# Designing a minibinder against a bacterial PqqD family protein

The target was a bacterial PqqD family protein with this sequence: MDEKYFSRKACWHTMEGQLVVHDSFSEHAPRMITMEPWYAVVFMSADGEHTVGDFVIQMAAQYEAGEPAGLREQIHEIMGTLIEEGILRLHEEPEPLPTYFAEEYFEQDAEIRNQQMQADGLID

The starting binder was: MSKYVVVKYEYEDNEYPEKIFADKLKEKGAESEKLLKLGEKIMKFHRKASKDFGLQKEYGNKVTILLRV

In silico complex, binder last:
Amino acid sequence: MDEKYFSRKACWHTMEGQLVVHDSFSEHAPRMITMEPWYAVVFMSADGEHTVGDFVIQMAAQYEAGEPAGLREQIHEIMGTLIEEGILRLHEEPEPLPTYFAEEYFEQDAEIRNQQMQADGLID
Amino acid sequence: MSKYVVVKYEYEDNEYPEKIFADKLKEKGAESEKLLKLGEKIMKFHRKASKDFGLQKEYGNKVTILLRV
Repeated sequence: MDEKYFSRKACWHTMEGQLVVHDSFSEHAPRMITMEPWYAVVFMSADGEHTVGDFVIQMAAQYEAGEPAGLREQIHEIMGTLIEEGILRLHEEPEPLPTYFAEEYFEQDAEIRNQQMQADGLID
Repeated sequence: MSKYVVVKYEYEDNEYPEKIFADKLKEKGAESEKLLKLGEKIMKFHRKASKDFGLQKEYGNKVTILLRV
């Protein structure tokens, strides 16, 4: 998994200090999902332009004493959970996020967003 | 690891789903005004996105809410 890129695949917005995700397109839709902070960091870092390995290195660099034991395994577990929920995906090549997954939902222009999602086949 | 509190929820077209969800949170012991206000905003987000995406027929008036505790 470390060689793969990771992308979020759901709309989101921060409200009341909490990341809120609208699962519109998974097999379990419709769902509204909140996350504890570590899961939210992973979801928000999923920009399609970094590998999982790059993210592990970036997170390890936050610790003065060096990489904590089990950090990579914990990150892999979080990503596996988000993938199973259908709101994260892995891919072989870097792919910039579409704007409708990159920006907060209510900060988007609704007409432009819907046109982009229609062109991409996500909505009618 | 942490677990979700799962709230499965249906509403009628003439209901205020924000209030219904807030009431269900109270039933599960959520007494914080901040958590109740979050619940109301979550439901407004769901309604808006369902309408914007044209998915109201697919969703009906159902939603599952996963609250990480």

Every structure and effect reported here came from a computer prediction, not a measurement.

## Phe45→Thr

Phe45, on the binder's second helix, nestled among the target's Trp12, His13, Met15, Val20, His22, Met32, Tyr105 and Phe106. The prediction marked Phe45→Thr as probably a far worse binder, so the starting design remained the incumbent, the best design so far.

The mutant could not be placed reliably on the target. Threonine is probably too small and polar to fill this largely hydrophobic pocket.

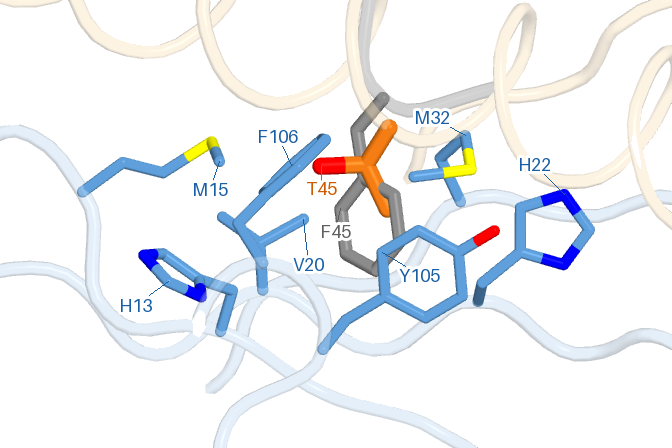
Phe45→Thr laid onto the incumbent's pose, with the old side chain in gray, the new one in orange, and target residues including Met15, Val20, His22 and Phe106 in blue. In every panel, a dashed line is a polar contact in that particular model; the text follows the consensus of the predictions, so the two can differ.

## Leu55→Arg

Leu55, on the binder's third helix, only grazed the target's Ser24 and Phe25. My guess from the modelling was that Leu55→Arg left binding about unchanged, and the incumbent stayed.

The arginine hydrogen-bonded to the target backbone at Ser24 and Leu122 and leaned against Phe25. A few contacts disappeared elsewhere, which, together with the cost of immobilizing a flexible side chain, may have cancelled any benefit.

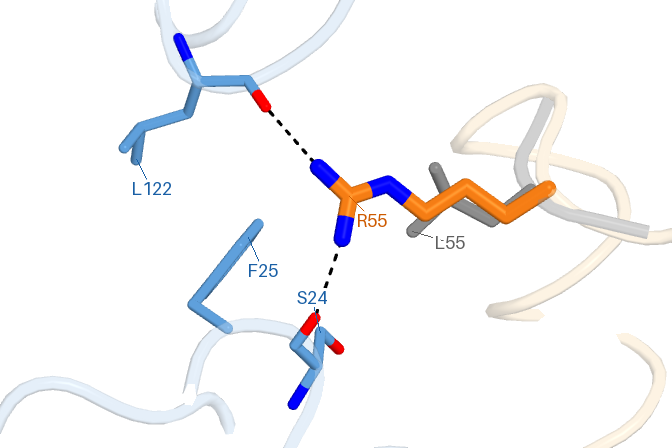
Leu55→Arg beside the target's Ser24, Phe25 and Leu122.

## Phe53→Asn

Phe53, on the binder's second helix, touched the target's Cys11, Ser24, Phe25, Tyr105, Met117 and Ile123. With Phe53→Asn, predicted binding went down, and the replacement was dropped.

No trustworthy bound structure emerged. A small polar amide is presumably a poor partner for this mostly greasy patch.

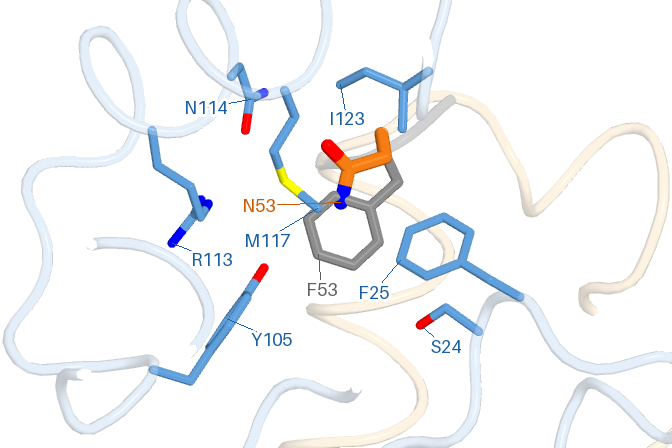
Phe53→Asn laid onto the incumbent's pose, among target residues including Phe25, Tyr105, Met117 and Ile123.

## Leu66→Phe

Leu66, on the binder's second strand, lay against the target's Arg31 and Ile33 and made backbone-to-backbone hydrogen bonds with its Met32 and Thr34. The computed verdict on Leu66→Phe was that it was probably neutral, so leucine stayed.

Phenylalanine preserved those contacts and added a backbone hydrogen bond to the target's Thr34. Strand pairing runs through the backbone, which may be why either hydrophobic side chain served.

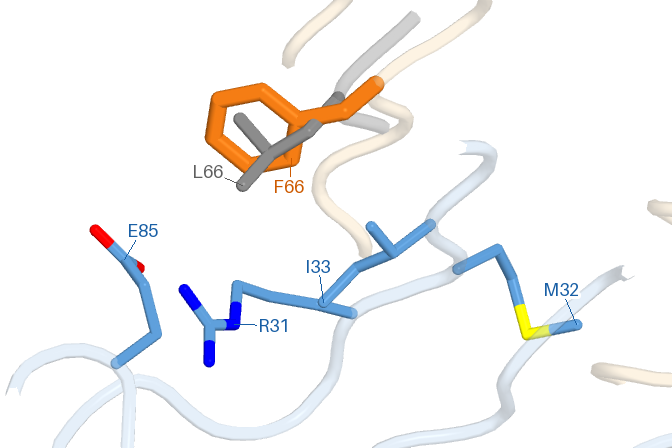
Leu66→Phe with the target's Arg31, Met32, Ile33 and Glu85.

## Phe53→Leu

This mutant put leucine in place of the binder's Phe53, whose ring lay among target residues including Phe25, Tyr105 and Met117. I read the prediction as saying that Phe53→Leu left binding much as it was, and it was not adopted.

Leucine still reached the target's Met117 and Ile123 and picked up Arg113, while giving up the ring's other partners. Set beside asparagine, this suggested that hydrophobic bulk mattered more here than aromaticity.

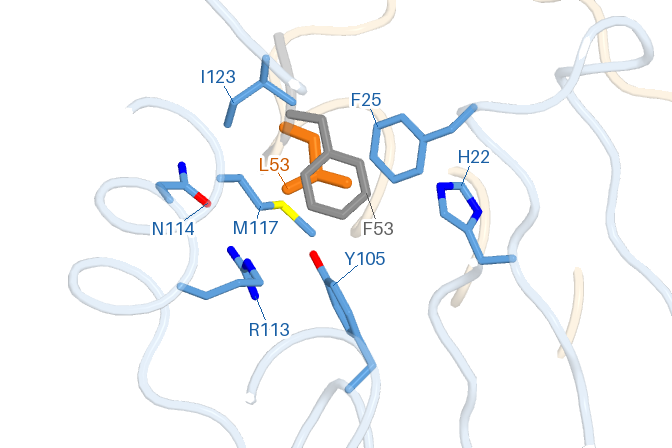
Phe53→Leu among target residues including Phe25, Arg113, Met117 and Ile123.

## Met1→Ser

Met1, in the loop at the binder's N-terminus, made only glancing contact with the target's Glu36, Tyr39 and Glu77. What happened to predicted binding with Met1→Ser was that it went up, and this mutant became the incumbent.

Serine had no lasting contact with the target. Elsewhere, binder Tyr4 met target Met35 and binder Tyr59 met target Ala29, while other contacts lapsed, including the hydrogen bond from binder His46 to target His22. A small polar residue may suit an exposed chain end, but the contacts did not clearly explain the gain.

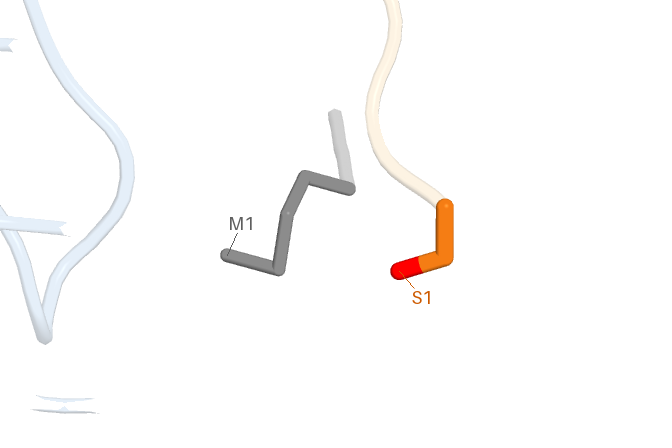
Met1→Ser, with the previous binder laid onto the mutant's pose and no target residue near enough to draw.

## Leu67→Asn

Leu67, on the binder's second strand, just brushed the target's Thr34. Leu67→Asn came back from the calculation as probably a much worse binder and was discarded.

Its position on the target was uncertain, and losing so slight a contact hardly accounts for the drop. Leucine may instead have supported the binder's own fold, holding the strand ready to pair. Asparagine is polar and generally a poor strand former.

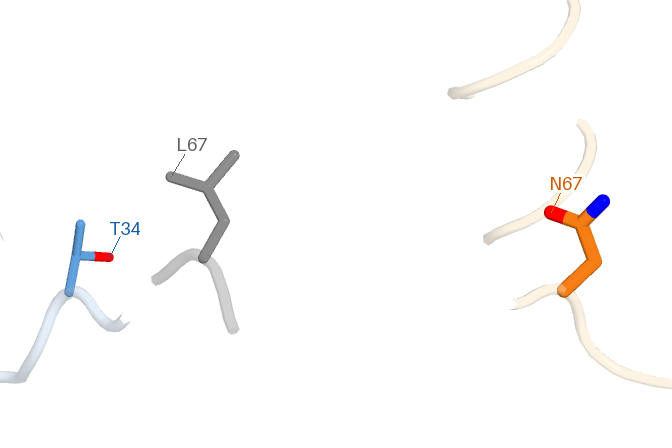
Leu67→Asn laid onto the incumbent's pose, next to the target's Thr34.

## Lys48→Ile

Lys48, on the binder's second helix, rested against the target's Phe106. Going by the prediction, my guess was that Lys48→Ile weakened binding, so lysine was retained.

Isoleucine touched the same ring, although binder Tyr4 parted from target Met35. The local contacts offered no clear explanation. Lysine's flexible chain and charged tip may simply suit a partly exposed helical position better.

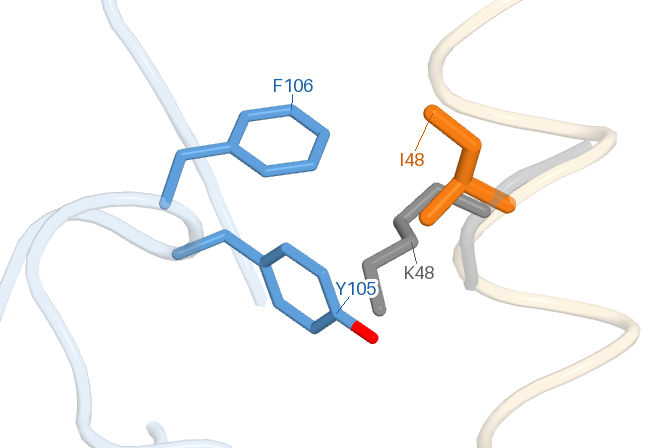
Lys48→Ile beside the target's Tyr105 and Phe106.

## Ala49→Val

Ala49, also on the binder's second helix, touched the target's His22 and Tyr105. Modelled binding rose with Ala49→Val, and the replacement joined Ser1 in a new incumbent.

Valine kept both partners. Nearby, binder His46 regained its hydrogen bond to target His22, and binder Phe45 gained target Cys11 while losing Met32. The extra methyl groups plausibly filled spare room beside the target's rings.

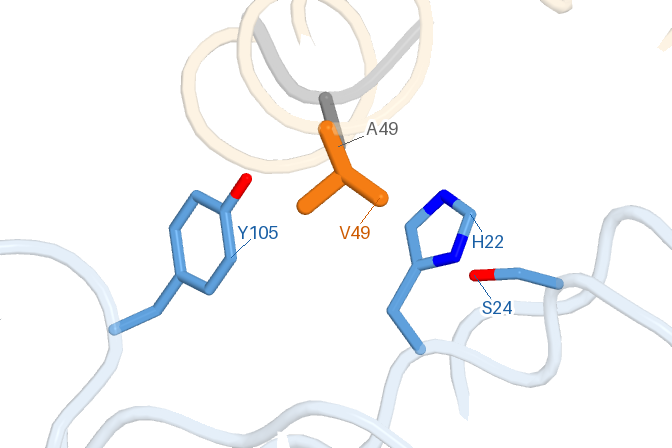
Ala49→Val with the target's His22, Ser24 and Tyr105.

## His46→Ser

The binder's His46, on the same helix, hydrogen-bonded to the target's His22 and sat against that ring, Pro30 and Met32. The prediction labelled His46→Ser as probably a worse binder, and the incumbent held.

Serine reached only the target's Met32. Although it can form hydrogen bonds, it was apparently too short to make this one or to cover the surface that histidine had.

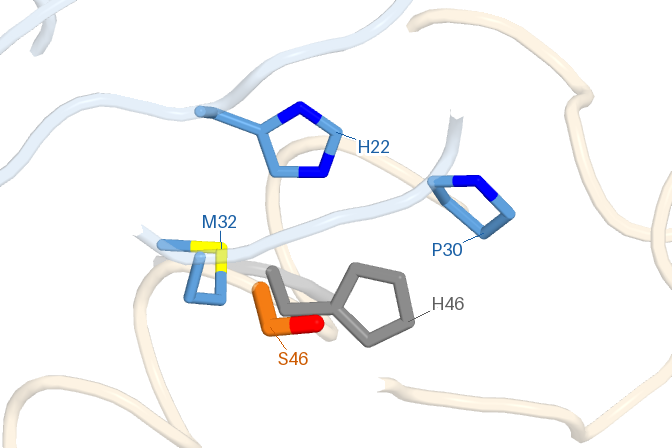
His46→Ser with the target's His22, Pro30 and Met32.

## Glu58→Lys

Glu58, on the binder's third helix, had no consistent partner on the target. My reading was that Glu58→Lys left predicted binding essentially unchanged, and it was not carried forward.

Lysine found no partner either, though some contacts shuffled along the binder's second helix. The position probably faced solvent, where reversing a charge often matters little.

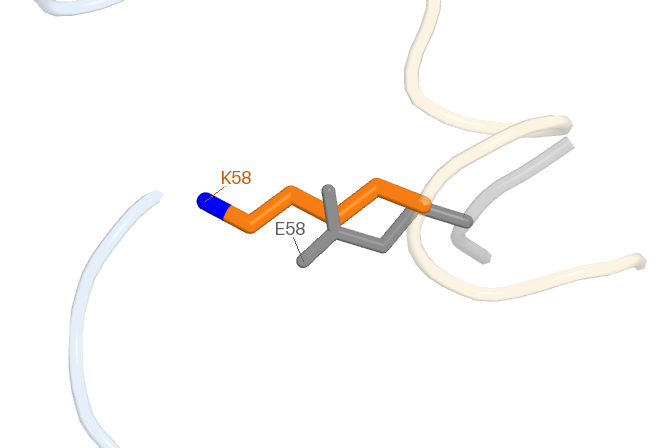
Glu58→Lys, with no target residue close enough to show.

## Ile65→Val

Ile65, on the binder's second strand, leaned on the target's Met32. With Ile65→Val, computed binding stayed about level, so isoleucine remained.

Valine maintained that contact. Both residues are hydrophobic, beta-branched and comfortable in strands, which likely made the loss of one carbon easy to absorb.

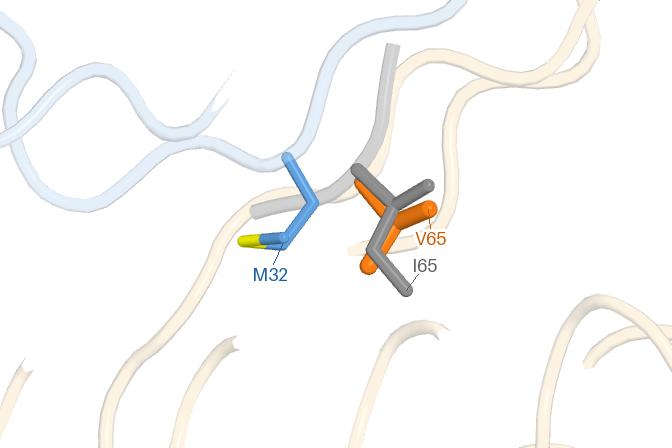
Ile65→Val against the target's Met32.

## Ala30→Val

Ala30 sat in a binder loop and made no persistent contact with the target. The calculation flagged Ala30→Val as probably a far better binder. This mutant became the incumbent, carrying Ser1, Val30 and Val49.

Valine did not engage the target either. However, binder Ser2 settled against target Glu36, and binder Tyr4 touched target Met35 and hydrogen-bonded to the Glu36 backbone. Binder Tyr59 lost some packing with target His22 and Ser24. Valine may have firmed up the binder's fold and positioned its N-terminal strand better, though that is only an inference.

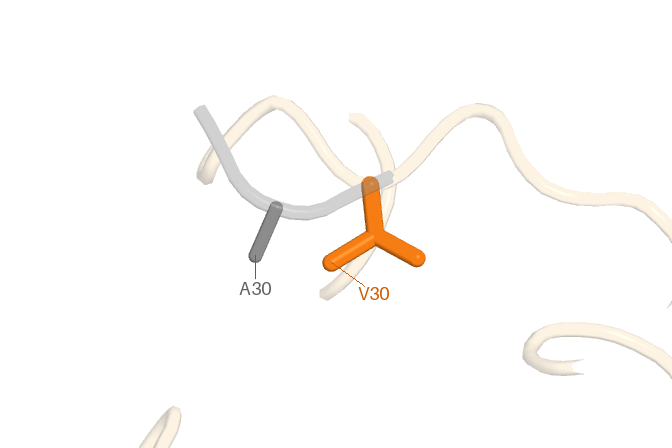
Ala30→Val, with no target residue within drawing range.

## Lys37→Leu

Lys37, on the binder's second helix, lay alongside the target's Glu16 and formed a salt bridge with it. My guess from the model was that Lys37→Leu weakened binding greatly, and it was rejected.

Leucine still touched the glutamate but could not pair with its charge. Losing the salt bridge, and leaving a carboxylate beside a greasy side chain, was the likely cost.

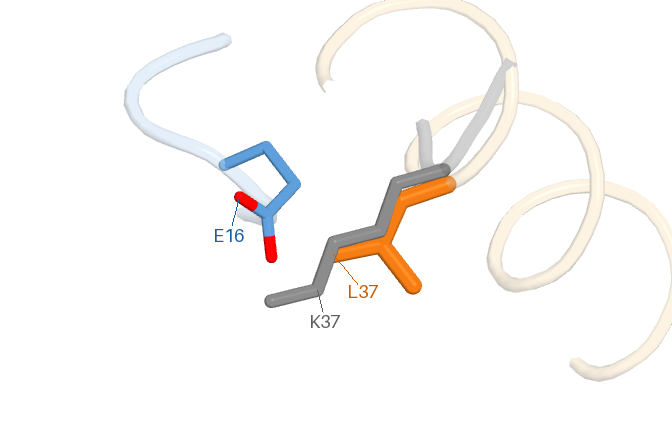
Lys37→Leu beside the target's Glu16.

## His46→Tyr

In the incumbent, His46 still hydrogen-bonded to the target's His22 and fitted against it, Pro30 and Met32. Expected binding fell with His46→Tyr, so histidine was kept.

Tyrosine touched the target's His22 and Met32 but lost both the hydrogen bond and the Pro30 contact. Serine had lost these too, suggesting that the site favored histidine's particular shape and placement of polar atoms.

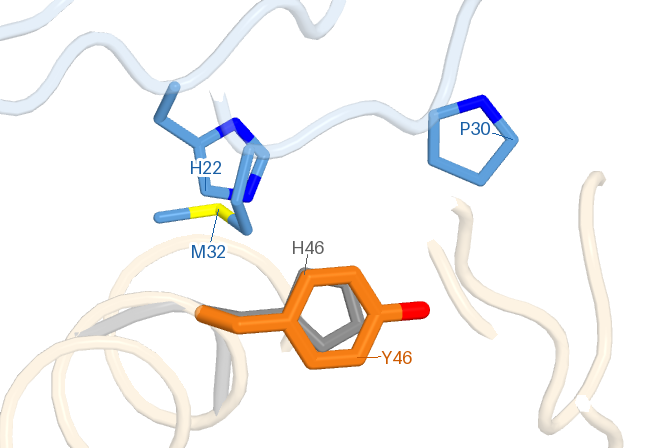
His46→Tyr with the target's His22, Pro30 and Met32.

## Phe53→Gln

The binder's Phe53 was now surrounded by the target's Cys11, Phe25, Tyr100, Tyr105, Met117 and Leu122. The prediction classed Phe53→Gln as probably a far worse binder, and the incumbent stood.

Glutamine made no stable contact with the target, and the binder adopted a different pose. Both polar amides had fared poorly here while leucine was tolerated, which pointed to a hydrophobic anchor. The amides were tested in different incumbents, so the sizes of their effects are not directly comparable.

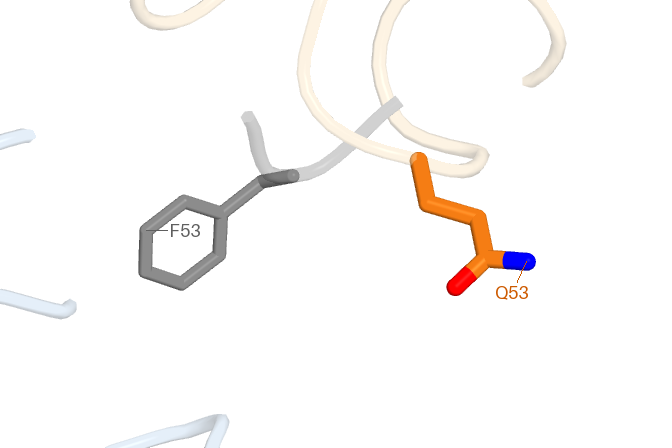
Phe53→Gln, with the incumbent laid onto the mutant's pose and no target residue near enough to draw.

## Met1→Ser/Ala30→Val/Ala49→Val

The best design in the series combined these three replacements. It was predicted to bind far better than the start, with a confidently modelled interface.

Its sequence was: SSKYVVVKYEYEDNEYPEKIFADKLKEKGVESEKLLKLGEKIMKFHRKVSKDFGLQKEYGNKVTILLRV

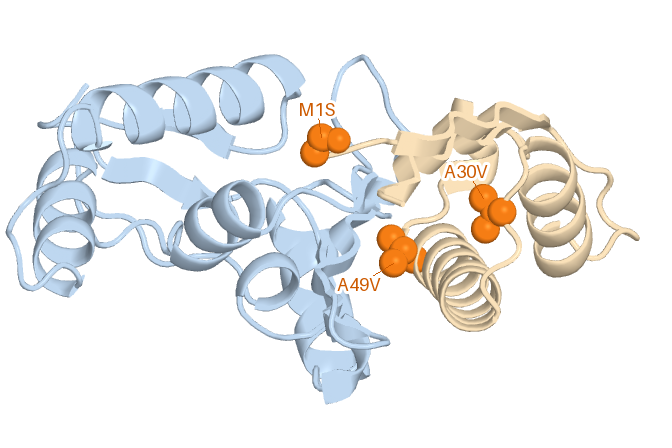
The whole final complex, with the target in pale blue, the binder in pale orange and the side chains of Met1→Ser/Ala30→Val/Ala49→Val as orange spheres.

## What this target wants from a binder

The predictions favor a helix that presents hydrophobic anchors. Binder position 45 suits a large ring in the pocket around the target's Met15, Val20, His22 and Phe106. Binder position 53 takes phenylalanine or leucine near the target's Met117, and position 49 does better with valine than alanine against the target's His22 and Tyr105.

Around those anchors, the models favor matched polar partners: binder Lys37 with target Glu16, binder His46 with target His22, and a lysine retained at binder position 48. Salt bridges from binder Lys41 to target Glu16 and from binder Asp52 to target Arg113 also appear, though neither was tested by replacement.

The other part of the predicted interface is a strand, in which binder Thr64 and Leu66 pair with the target backbone at Pro30, Met32 and Thr34. Hydrophobic swaps were tolerated at binder positions 65 and 66. Binder residues with little or no target contact count too, with serine favored at 1, valine at 30 and leucine at 67.

The predictions argue against polar side chains at binder positions 45, 53 and 67, against trading Lys37 or Lys48 for a hydrophobic residue, and against replacing His46 with a side chain that loses its fit and hydrogen bond.